# Fitting a minibinder to the helical surface of an alpha/beta hydrolase

A protein surface that mixes oily and charged groups poses two chemical problems at once. A binder must cover the nonpolar atoms closely enough to displace water, yet leave each polar group either solvated or paired. The site on this alpha/beta hydrolase from Gammaproteobacteria was such a surface: largely helical, with aromatic side chains lying among glutamates and arginines.

Target sequence: MRSIRYLIVPGWHGSPDEHWQSHWQRTLPGSARVEQQDWLLPRREDWVAELQRSIAAHAEPVILVAHSLGCITVAHWAAQAPAQLLQRVRGALLVAPADVERSGCPEPLRNFAPIPRQPLPFASLLIGSDNDTAASAARAVEMGHAWGSETTILAGAGHINVASGHRRWEQGFASLYRLQSRIERQAQRRA

Starting binder, 63 residues: SLFDFDFDFIEDEELKEAFEDMHEHMQDEFKENGIDGDDEEKEKFMKNHPFGGFFLEFMKRHR

The predicted pose of the binder on its target:
Amino acid sequence: MRSIRYLIVPGWHGSPDEHWQSHWQRTLPGSARVEQQDWLLPRREDWVAELQRSIAAHAEPVILVAHSLGCITVAHWAAQAPAQLLQRVRGALLVAPADVERSGCPEPLRNFAPIPRQPLPFASLLIGSDNDTAASAARAVEMGHAWGSETTILAGAGHINVASGHRRWEQGFASLYRLQSRIERQAQRRA
Amino acid sequence: SLFDFDFDFIEDEELKEAFEDMHEHMQDEFKENGIDGDDEEKEKFMKNHPFGGFFLEFMKRHR
């Protein structure tokens, strides 16, 4: 198998140094972070364009590691991306996707609505939380079903960020390991 | 040594199985790549493996 890249796809306000995405990025060789020009006033088309640019930058297959609004960005990208770039994505870990359609959604995030409901054309694992104020458990399950993601809802994990205590987050890293193992097994069956 | 590690302290069975599998995978990688030296050589190899760096930090924290 070709060397796998990892792309970190942060959400609104980015991911600070203590965030699990930042911890993982420092230990995953060949990893990079999708950089946005404006973390505070995100525009859907800009965020999708930067994700696409990051995927297109290298020919190697990639696993996406997304949080919150970053998950919604992945869904929007996948819904309109060129087939040859979709084929580079081998899978996605989608953590605490933000329900940008929820009542009381912050104004800067509303331009990411509606949430795409097409199945993702790559393997995915969705991890939600039953007390996430950004998305109810039912809404996380609904997004997982629409996208074709294997879905797990954690008890009491908040928004799965620094404030909820998710710094190194060993359980989440084990889920990334499981996702990659599933991808490798599927590649063997097709070969 | 650090690589003679016991995961029985982990209460979450899914997490424990994943880390045991990572540990076994890293041992297989050492064999396949001829890494049979001291802990320093193994640690250097792990830092360049996709899951090795994180796993190494985990083992050091729980030693």
């Amino acid at each position: 198998m070709r060397s796998i890249r990892y792309l970190i796809v942060p959400g609104w306000h980015g991911s600070p140094d203590e965030h699990w995405q930042s911890h993982w990025q420092r230990t995953l060789p060949g990893s990079a972070r999708v950089e946005q020009q404006d973390w505070l006033l995100p525009r859907r088309e800009d965020w999708v364009a930067e994700l696409q640019r990051s995927i297109a930058a290298h020919a190697e297959p990639v696993i996406l590691v997304a949080h919150s609004l970053g998950c919604i960005t992945v869904a929007h990208w996948a819904a309109q991306a060129p087939a040859q770039l979709l084929q580079r994505v081998r899978g996605a870990l989608l953590v605490a996707p933000a329900d940008v359609e929820r009542s009381g959604c912050p104004e800067p995030l509303r331009n990411f609505a509606p949430i795409p409901r097409q199945p993702l054309p790559f393997a995915s694992l969705l991890i939600g939380s039953d007390n996430d104020t950004a998305a109810s458990a039912a809404r996380a399950v609904e997004m997982g079903h629409a996208w074709g993601s294997e879905t797990t809802i954690l008890a009491g994990a908040g928004h799965i960020n620094v404030a909820s205590g998710h710094r190194r987050w060993e359980q989440g890293f084990a889920s990334l390991y499981r996702l990659q193992s599933r991808i490798e097994r599927q590649a063997q069956r097709r070969a | 040594s650090l690589f003679d590690f016991d995961f029985d302290f982990i209460e979450d069975e899914e997490l424990k199985e994943a880390f045991e599998d990572m540990h076994e995978h890293m041992q297989d990688e050492f064999k396949e790549n001829g890494i049979d030296g001291d802990d320093e050589e193994k640690e250097k190899f792990m830092k360049n493996h996709p899951f090795g760096g994180f796993f190494l930090e985990f083992m050091k924290r729980h030693r």

All structures and binding effects described here were computed, and none were measured.

At the start, the binder's first helix lay along target residues Glu170 to Tyr177. Its third helix brought Phe51, Phe54 and Phe58 to a surface that included the target's Trp24, Glu170, Phe173 and Leu176. Each candidate was made from the best design so far, called the incumbent, and compared with it. All mutations were in the binder.

## K47R + N48K

Lys47 and Asn48, in the binder's second helix, only grazed target Pro29. Predicted binding improved, and this candidate became the incumbent.

Arg47 and Lys48 remained just as peripheral, so direct contacts did not explain the gain. The added positive charge or an effect on the binder's own fold may have contributed.

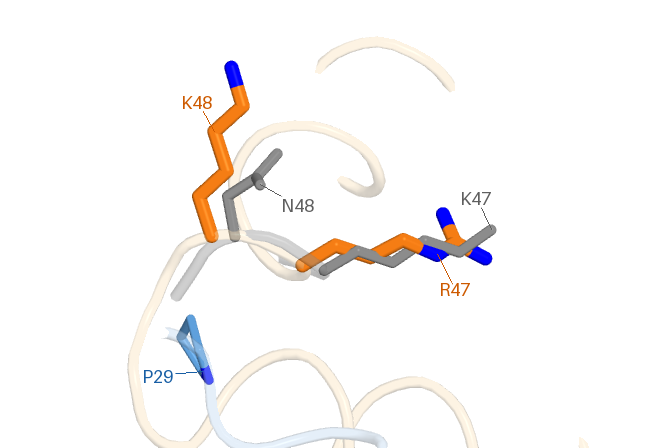
K47R + N48K near target Pro29, with old side chains in gray, new ones in orange and target residues in blue. The close-ups each come from a single predicted structure, whose polar contacts are dashed; some don't hold up in repeat predictions, and the text doesn't count them.

## L15I + M22Q

In the first helix, Leu15 rested against target Glu170 and Gln171, and Met22 against Ala174 and Tyr177. The modelled interaction got much weaker, and the incumbent stayed.

Ile15 traded Glu170 for Ala174, while Gln22 kept only Tyr177. Isoleucine branches close to the backbone, and glutamine puts a polar amide where a greasy thioether had been. Either could have spoiled the fit.

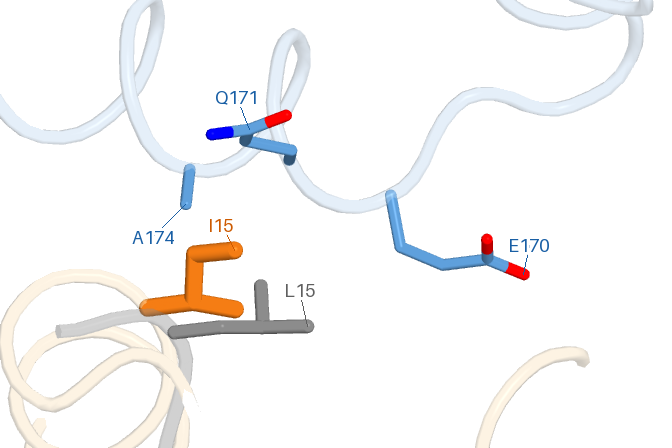
L15I with target Glu170, Gln171 and Ala174.

## H25V + F51L

The binder's His25 brushed target Tyr177, whereas Phe51 sat among Phe173, Leu176, Tyr177 and Gln180. The calculation disfavored the pair, which was dropped.

Val25 stayed marginal. Leu51 kept the ring's partners and added target Tyr6, but binder Phe19 and Phe54 both slipped off Glu170. Leucine may have filled this aromatic patch less well, although valine could share the blame.

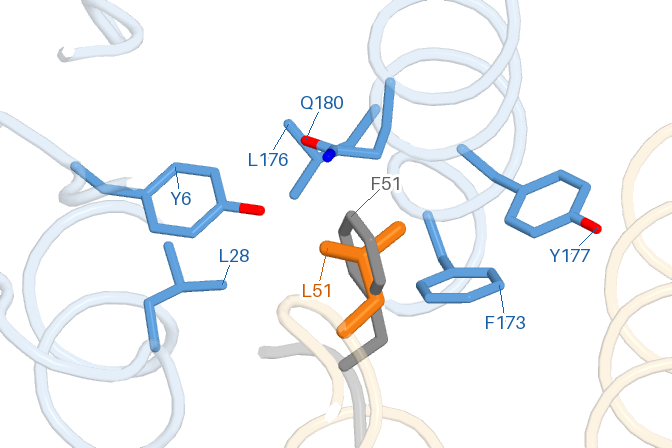
F51L with target Tyr6, Leu28, Phe173, Leu176, Tyr177 and Gln180.

## H25R + H49Q

His25 lay at the edge of target Tyr177, and His49, in a binder loop, at the edge of target Pro29. Predicted affinity increased, and both mutations were carried forward.

Gln49 still made little contact. Arg25 reached lightly toward target Ser181 and Glu184 as well as Tyr177, and binder Ala18 settled against Ala174. A long, positive side chain near a glutamate plausibly helped, but its effect was not isolated.

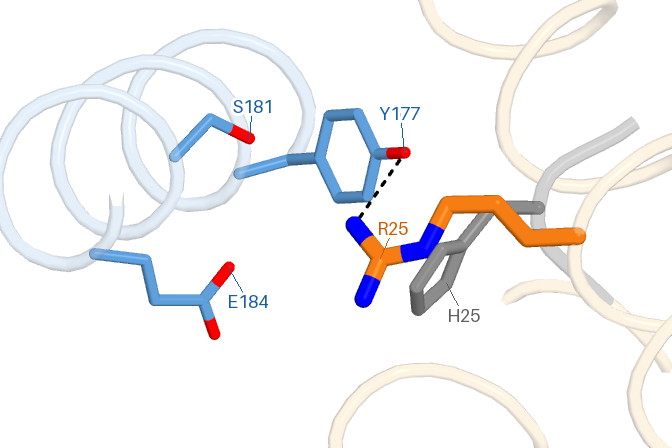
H25R with target Tyr177, Ser181 and Glu184.

## E14D + F54I

Binder Glu14 scarcely met target Arg178. Phe54, by contrast, lay against the target's Trp24, Thr27, Arg168, Glu170 and Phe173. Predicted binding fell sharply, and the candidate was discarded.

Asp14 had no stable partner, and Ile54 lost Arg168 and Glu170. The missing ring was the likelier cause, since a compact, branched side chain cannot span the same surface.

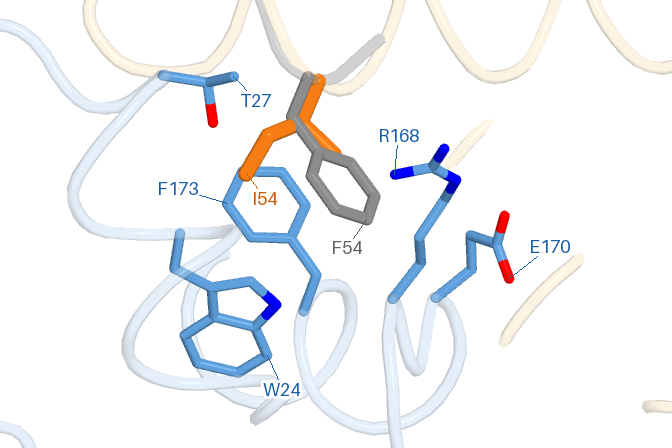
F54I with target Trp24, Thr27, Arg168, Glu170 and Phe173.

## K48I + P50V

Binder Lys48 skimmed target Pro29, and Pro50, just before the third helix, lightly touched the target's Tyr6, Thr27, Leu28 and Pro29. The calculation strongly disfavored this candidate, leaving the incumbent in place.

Ile48 remained peripheral. Val50 packed against target Tyr6, while binder Phe54 lost Arg168. Proline restricts the backbone, so its removal may have loosened the approach to the third helix. The loss of lysine's charge was another possible cause.

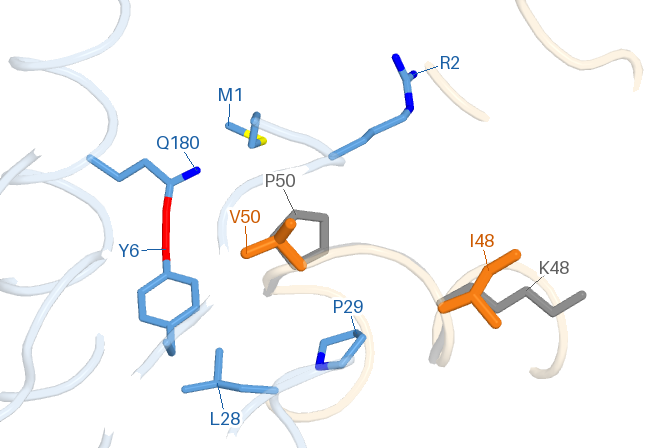
K48I + P50V near target Tyr6, Leu28, Pro29 and Gln180.

## L15Q + F58V

Binder Leu15 touched target Glu170 and Gln171, and Phe58 in the third helix also leaned on Glu170. Predicted affinity decreased, so neither mutation was kept.

Gln15 shifted to Gln171 and Ala174, Val58 still reached Glu170, and binder His62 gained a hydrogen bond to that glutamate. Both mutations reduced hydrophobic bulk, which probably cost more than the new bond returned.

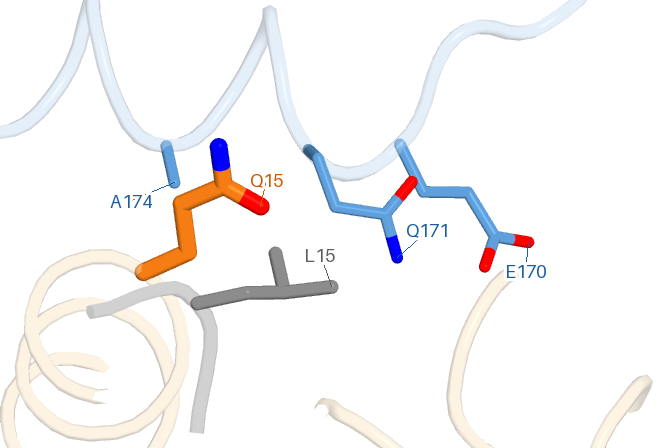
L15Q with target Glu170, Gln171 and Ala174.

## D12T + R61W

Asp12, in a binder loop, hardly touched target Gln171. Arg61 packed against target Arg168, despite their like charges, and formed a salt bridge with Glu170. The modelled interaction got weaker, and the incumbent held.

Thr12 made no lasting contact. Trp61 stayed against Arg168 but could not form the salt bridge, although binder His62 bonded to Glu170. Removing a repulsion apparently did not repay the loss of an attraction.

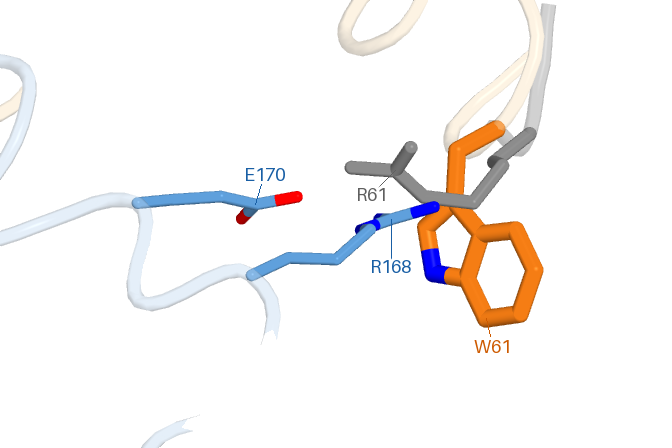
R61W with target Arg168 and Glu170.

## F19M + R25H

Binder Phe19 lay on target Glu170, while Arg25 lightly touched Tyr177, Ser181 and Glu184. Predicted binding was reduced, and the pair was rejected.

Neither Met19 nor His25 held a steady contact, and binder Phe54 lost target Trp24 and Arg168. Giving up a ring at one position and reach at the other probably left the first helix less well supported.

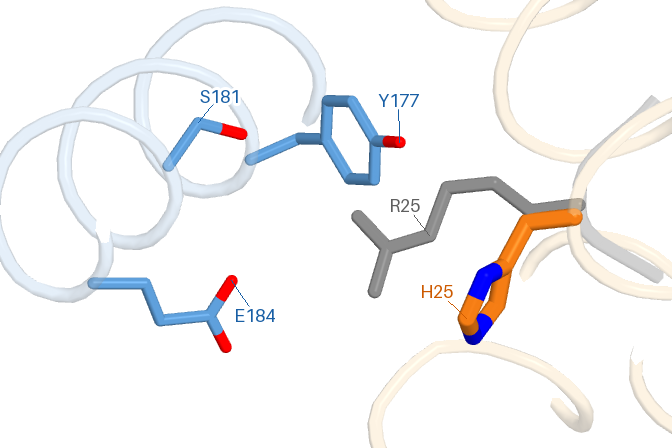
R25H with target Tyr177, Ser181 and Glu184.

## M22L + F58L

Binder Met22 rested on target Tyr177 and Phe58 on Glu170. A large decrease in predicted affinity followed, and the incumbent was retained.

Both leucines kept those partners, but binder Leu15 lost Glu170 and Ala18 lost Ala174. Hydrophobicity alone was evidently not enough. The flexibility of methionine or the flat face of phenylalanine may have let neighboring residues seat properly.

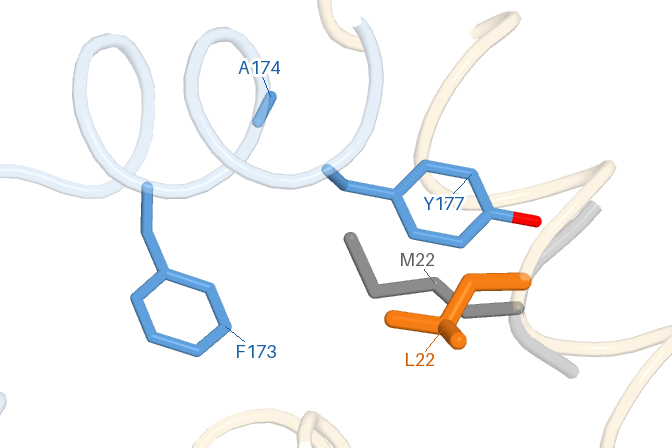
M22L with target Phe173, Ala174 and Tyr177.

## F3M + F19Y

Phe3, near the binder's amino terminus, had no stable contact with the target, and Phe19 packed against Glu170. The modelled interaction got stronger, making this candidate the new incumbent.

Met3 likewise stayed off the interface. Tyr19 preserved the packing and added a hydrogen bond to the backbone of Glu170. Binder His62 also bonded to and packed against Glu170, while Leu15 lost that residue and Phe54 lost Arg168. A hydroxyl added without sacrificing the ring was the most plausible source of the gain, though an indirect role for Met3 remained possible.

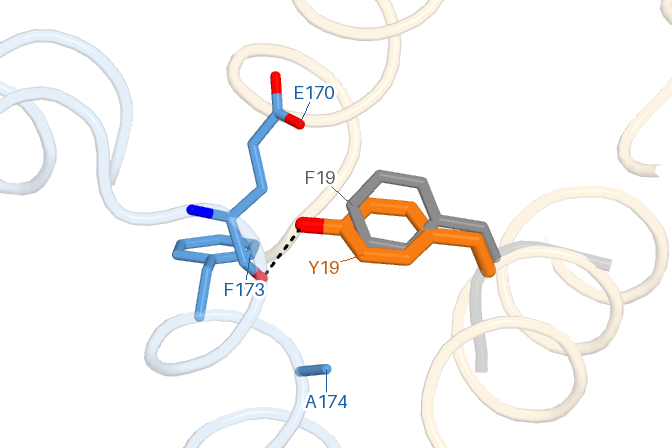
F19Y with target Glu170, Phe173 and Ala174.

## F54Y + R61K

Binder Phe54 now contacted the target's Trp24, Thr27, Glu170 and Phe173, and Arg61 still engaged Arg168 and Glu170. This combination was disfavored by the calculation and set aside.

Tyr54 hydrogen-bonded to the backbone of Arg168 but left Glu170. Lys61 kept the salt bridge but stopped packing against Arg168, which paired with binder Glu57. The new polar contacts seemingly failed to make up for lost packing.

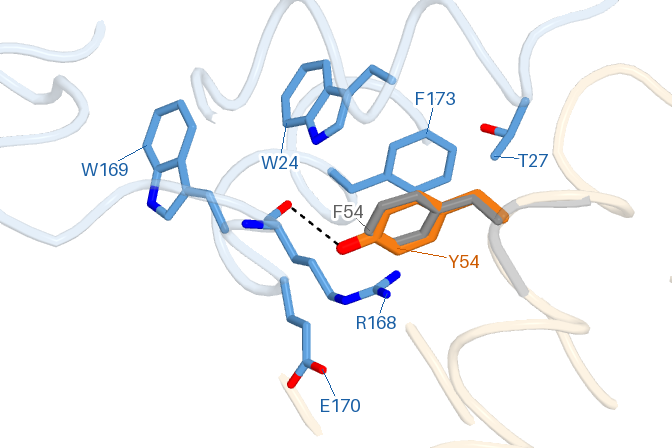
F54Y with target Trp24, Thr27, Arg168, Glu170 and Phe173.

## E14D + F51Y

In the incumbent, Glu14 formed a salt bridge with target Arg178, and Phe51 lay among Phe173, Leu176, Tyr177 and Gln180. Predicted binding was essentially unchanged, so the incumbent stayed.

The shorter Asp14 lost the bridge, and Tyr51 packed only against Tyr177, while binder Phe54 regained Arg168. These contacts did not explain why so little changed. The result did suggest that F54I, rather than E14D, had driven their earlier joint loss.

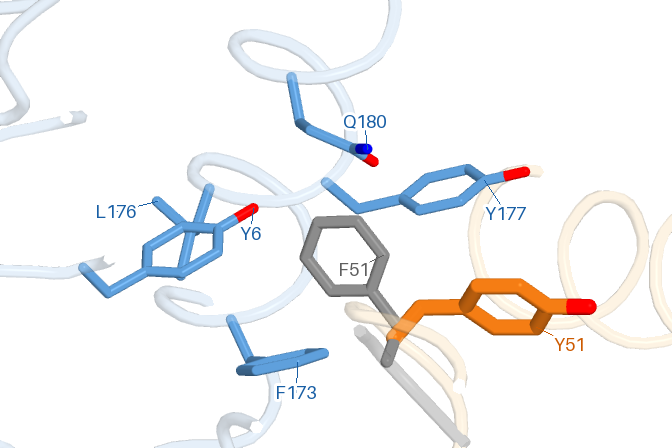
F51Y with target Tyr6, Phe173, Leu176, Tyr177 and Gln180.

## A18D + D21E

Binder Ala18 sat against target Ala174, and Asp21 both packed against and hydrogen-bonded to Tyr177. Predicted affinity went down, and the mutations were not adopted.

Glu21 kept the same interactions, and Asp18 gained a salt bridge with Arg178. However, binder Met22 moved from Phe173 to Ala174, and Phe54 lost target Thr27. Stripping water from a carboxylate in a close, nonpolar contact may have cost more than the bridge supplied.

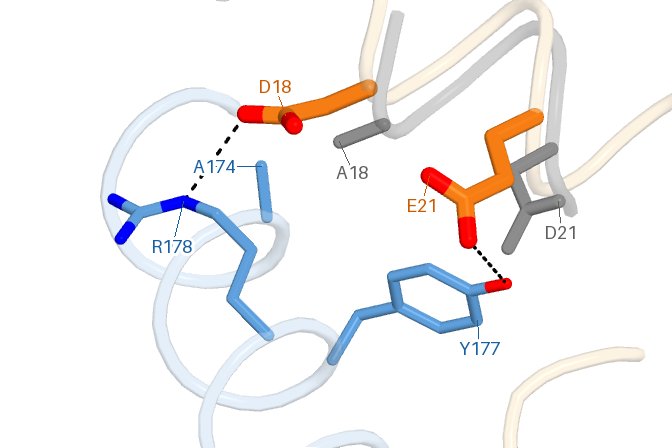
A18D + D21E with target Ala174, Tyr177 and Arg178.

## E14W + M22A

Binder Glu14 paired with target Arg178, and Met22 packed against Phe173 and Tyr177. Predicted binding was greatly reduced, and the incumbent stood.

The binder shifted on the target. Trp14 reached the target's Leu125, Thr152, Ser175 and Arg178 and hydrogen-bonded to Glu150, while Ala22 touched only Tyr177. Binder Asp21 and Arg25 both lost that tyrosine. Adding bulk at one position and removing it at another probably pulled the helix out of its seat.

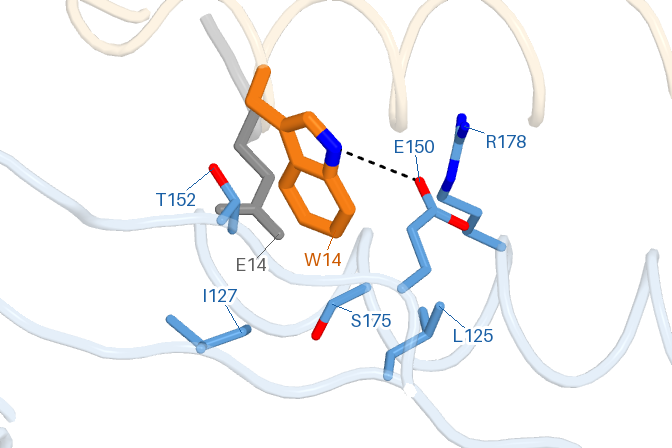
E14W, with the old binder laid onto the new pose, near target Leu125, Glu150, Thr152, Ser175 and Arg178.

## R25M + Q49E

Binder Arg25 by now packed against target Tyr177 and formed a salt bridge with Glu184, while Gln49 only grazed target Pro29. The calculation showed no clear preference, and the incumbent was kept.

Glu49 stayed peripheral. Met25 retained the packing without the bridge, and binder Asp21 lost its hydrogen bond to Tyr177. Length may therefore have mattered more than charge at position 25, which would also fit the poorer results of candidates carrying valine or histidine there.

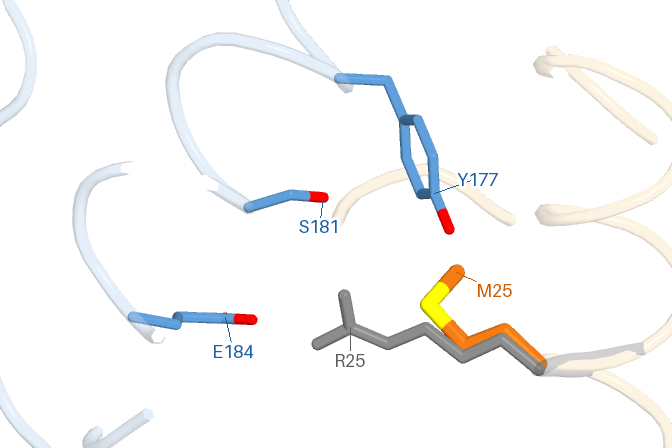
R25M with target Tyr177, Ser181 and Glu184.

## The resulting design

The best design came from F3M + F19Y and also carried K47R + N48K and H25R + H49Q. Its predicted binding was greatly improved over the start, and its interface was modelled with confidence.

Final binder: SLMDFDFDFIEDEELKEAYEDMHERMQDEFKENGIDGDDEEKEKFMRKQPFGGFFLEFMKRHR

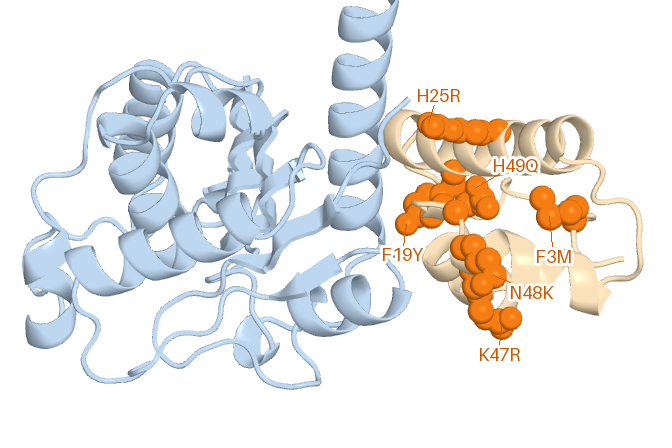
The whole final complex, with the target in pale blue, the binder in pale orange and side chains that differ from the start as orange spheres.

## What this target wants from a binder

Because mutations came in pairs, preferences at single positions remained inferences. The predictions favored a hydrophobic center, with binder Met22 against target Phe173 and Tyr177, Phe54 against Trp24 and Phe173, and an aromatic ring at position 51 beside Tyr177. Leu15, a small Ala18 facing target Ala174, Pro50 beside target Tyr6, and Phe58 completed the packing.

Around this center, the calculation favored polar groups that preserved the fit. Binder Tyr19 bonded to the backbone of target Glu170, with Arg61 and His62 also engaging that residue. Asp21 and a long side chain at position 25 met target Tyr177. The salt bridges to target Arg178 and Glu184 appeared dispensable.

The predictions argued against replacing Met22 or Pro50, swapping the rings at 19, 51, 54 and 58 for nonaromatic side chains, placing a charge at 18, or putting tryptophan at 14 or 61. A new hydrogen bond or salt bridge was generally not favored when it came at the expense of existing packing.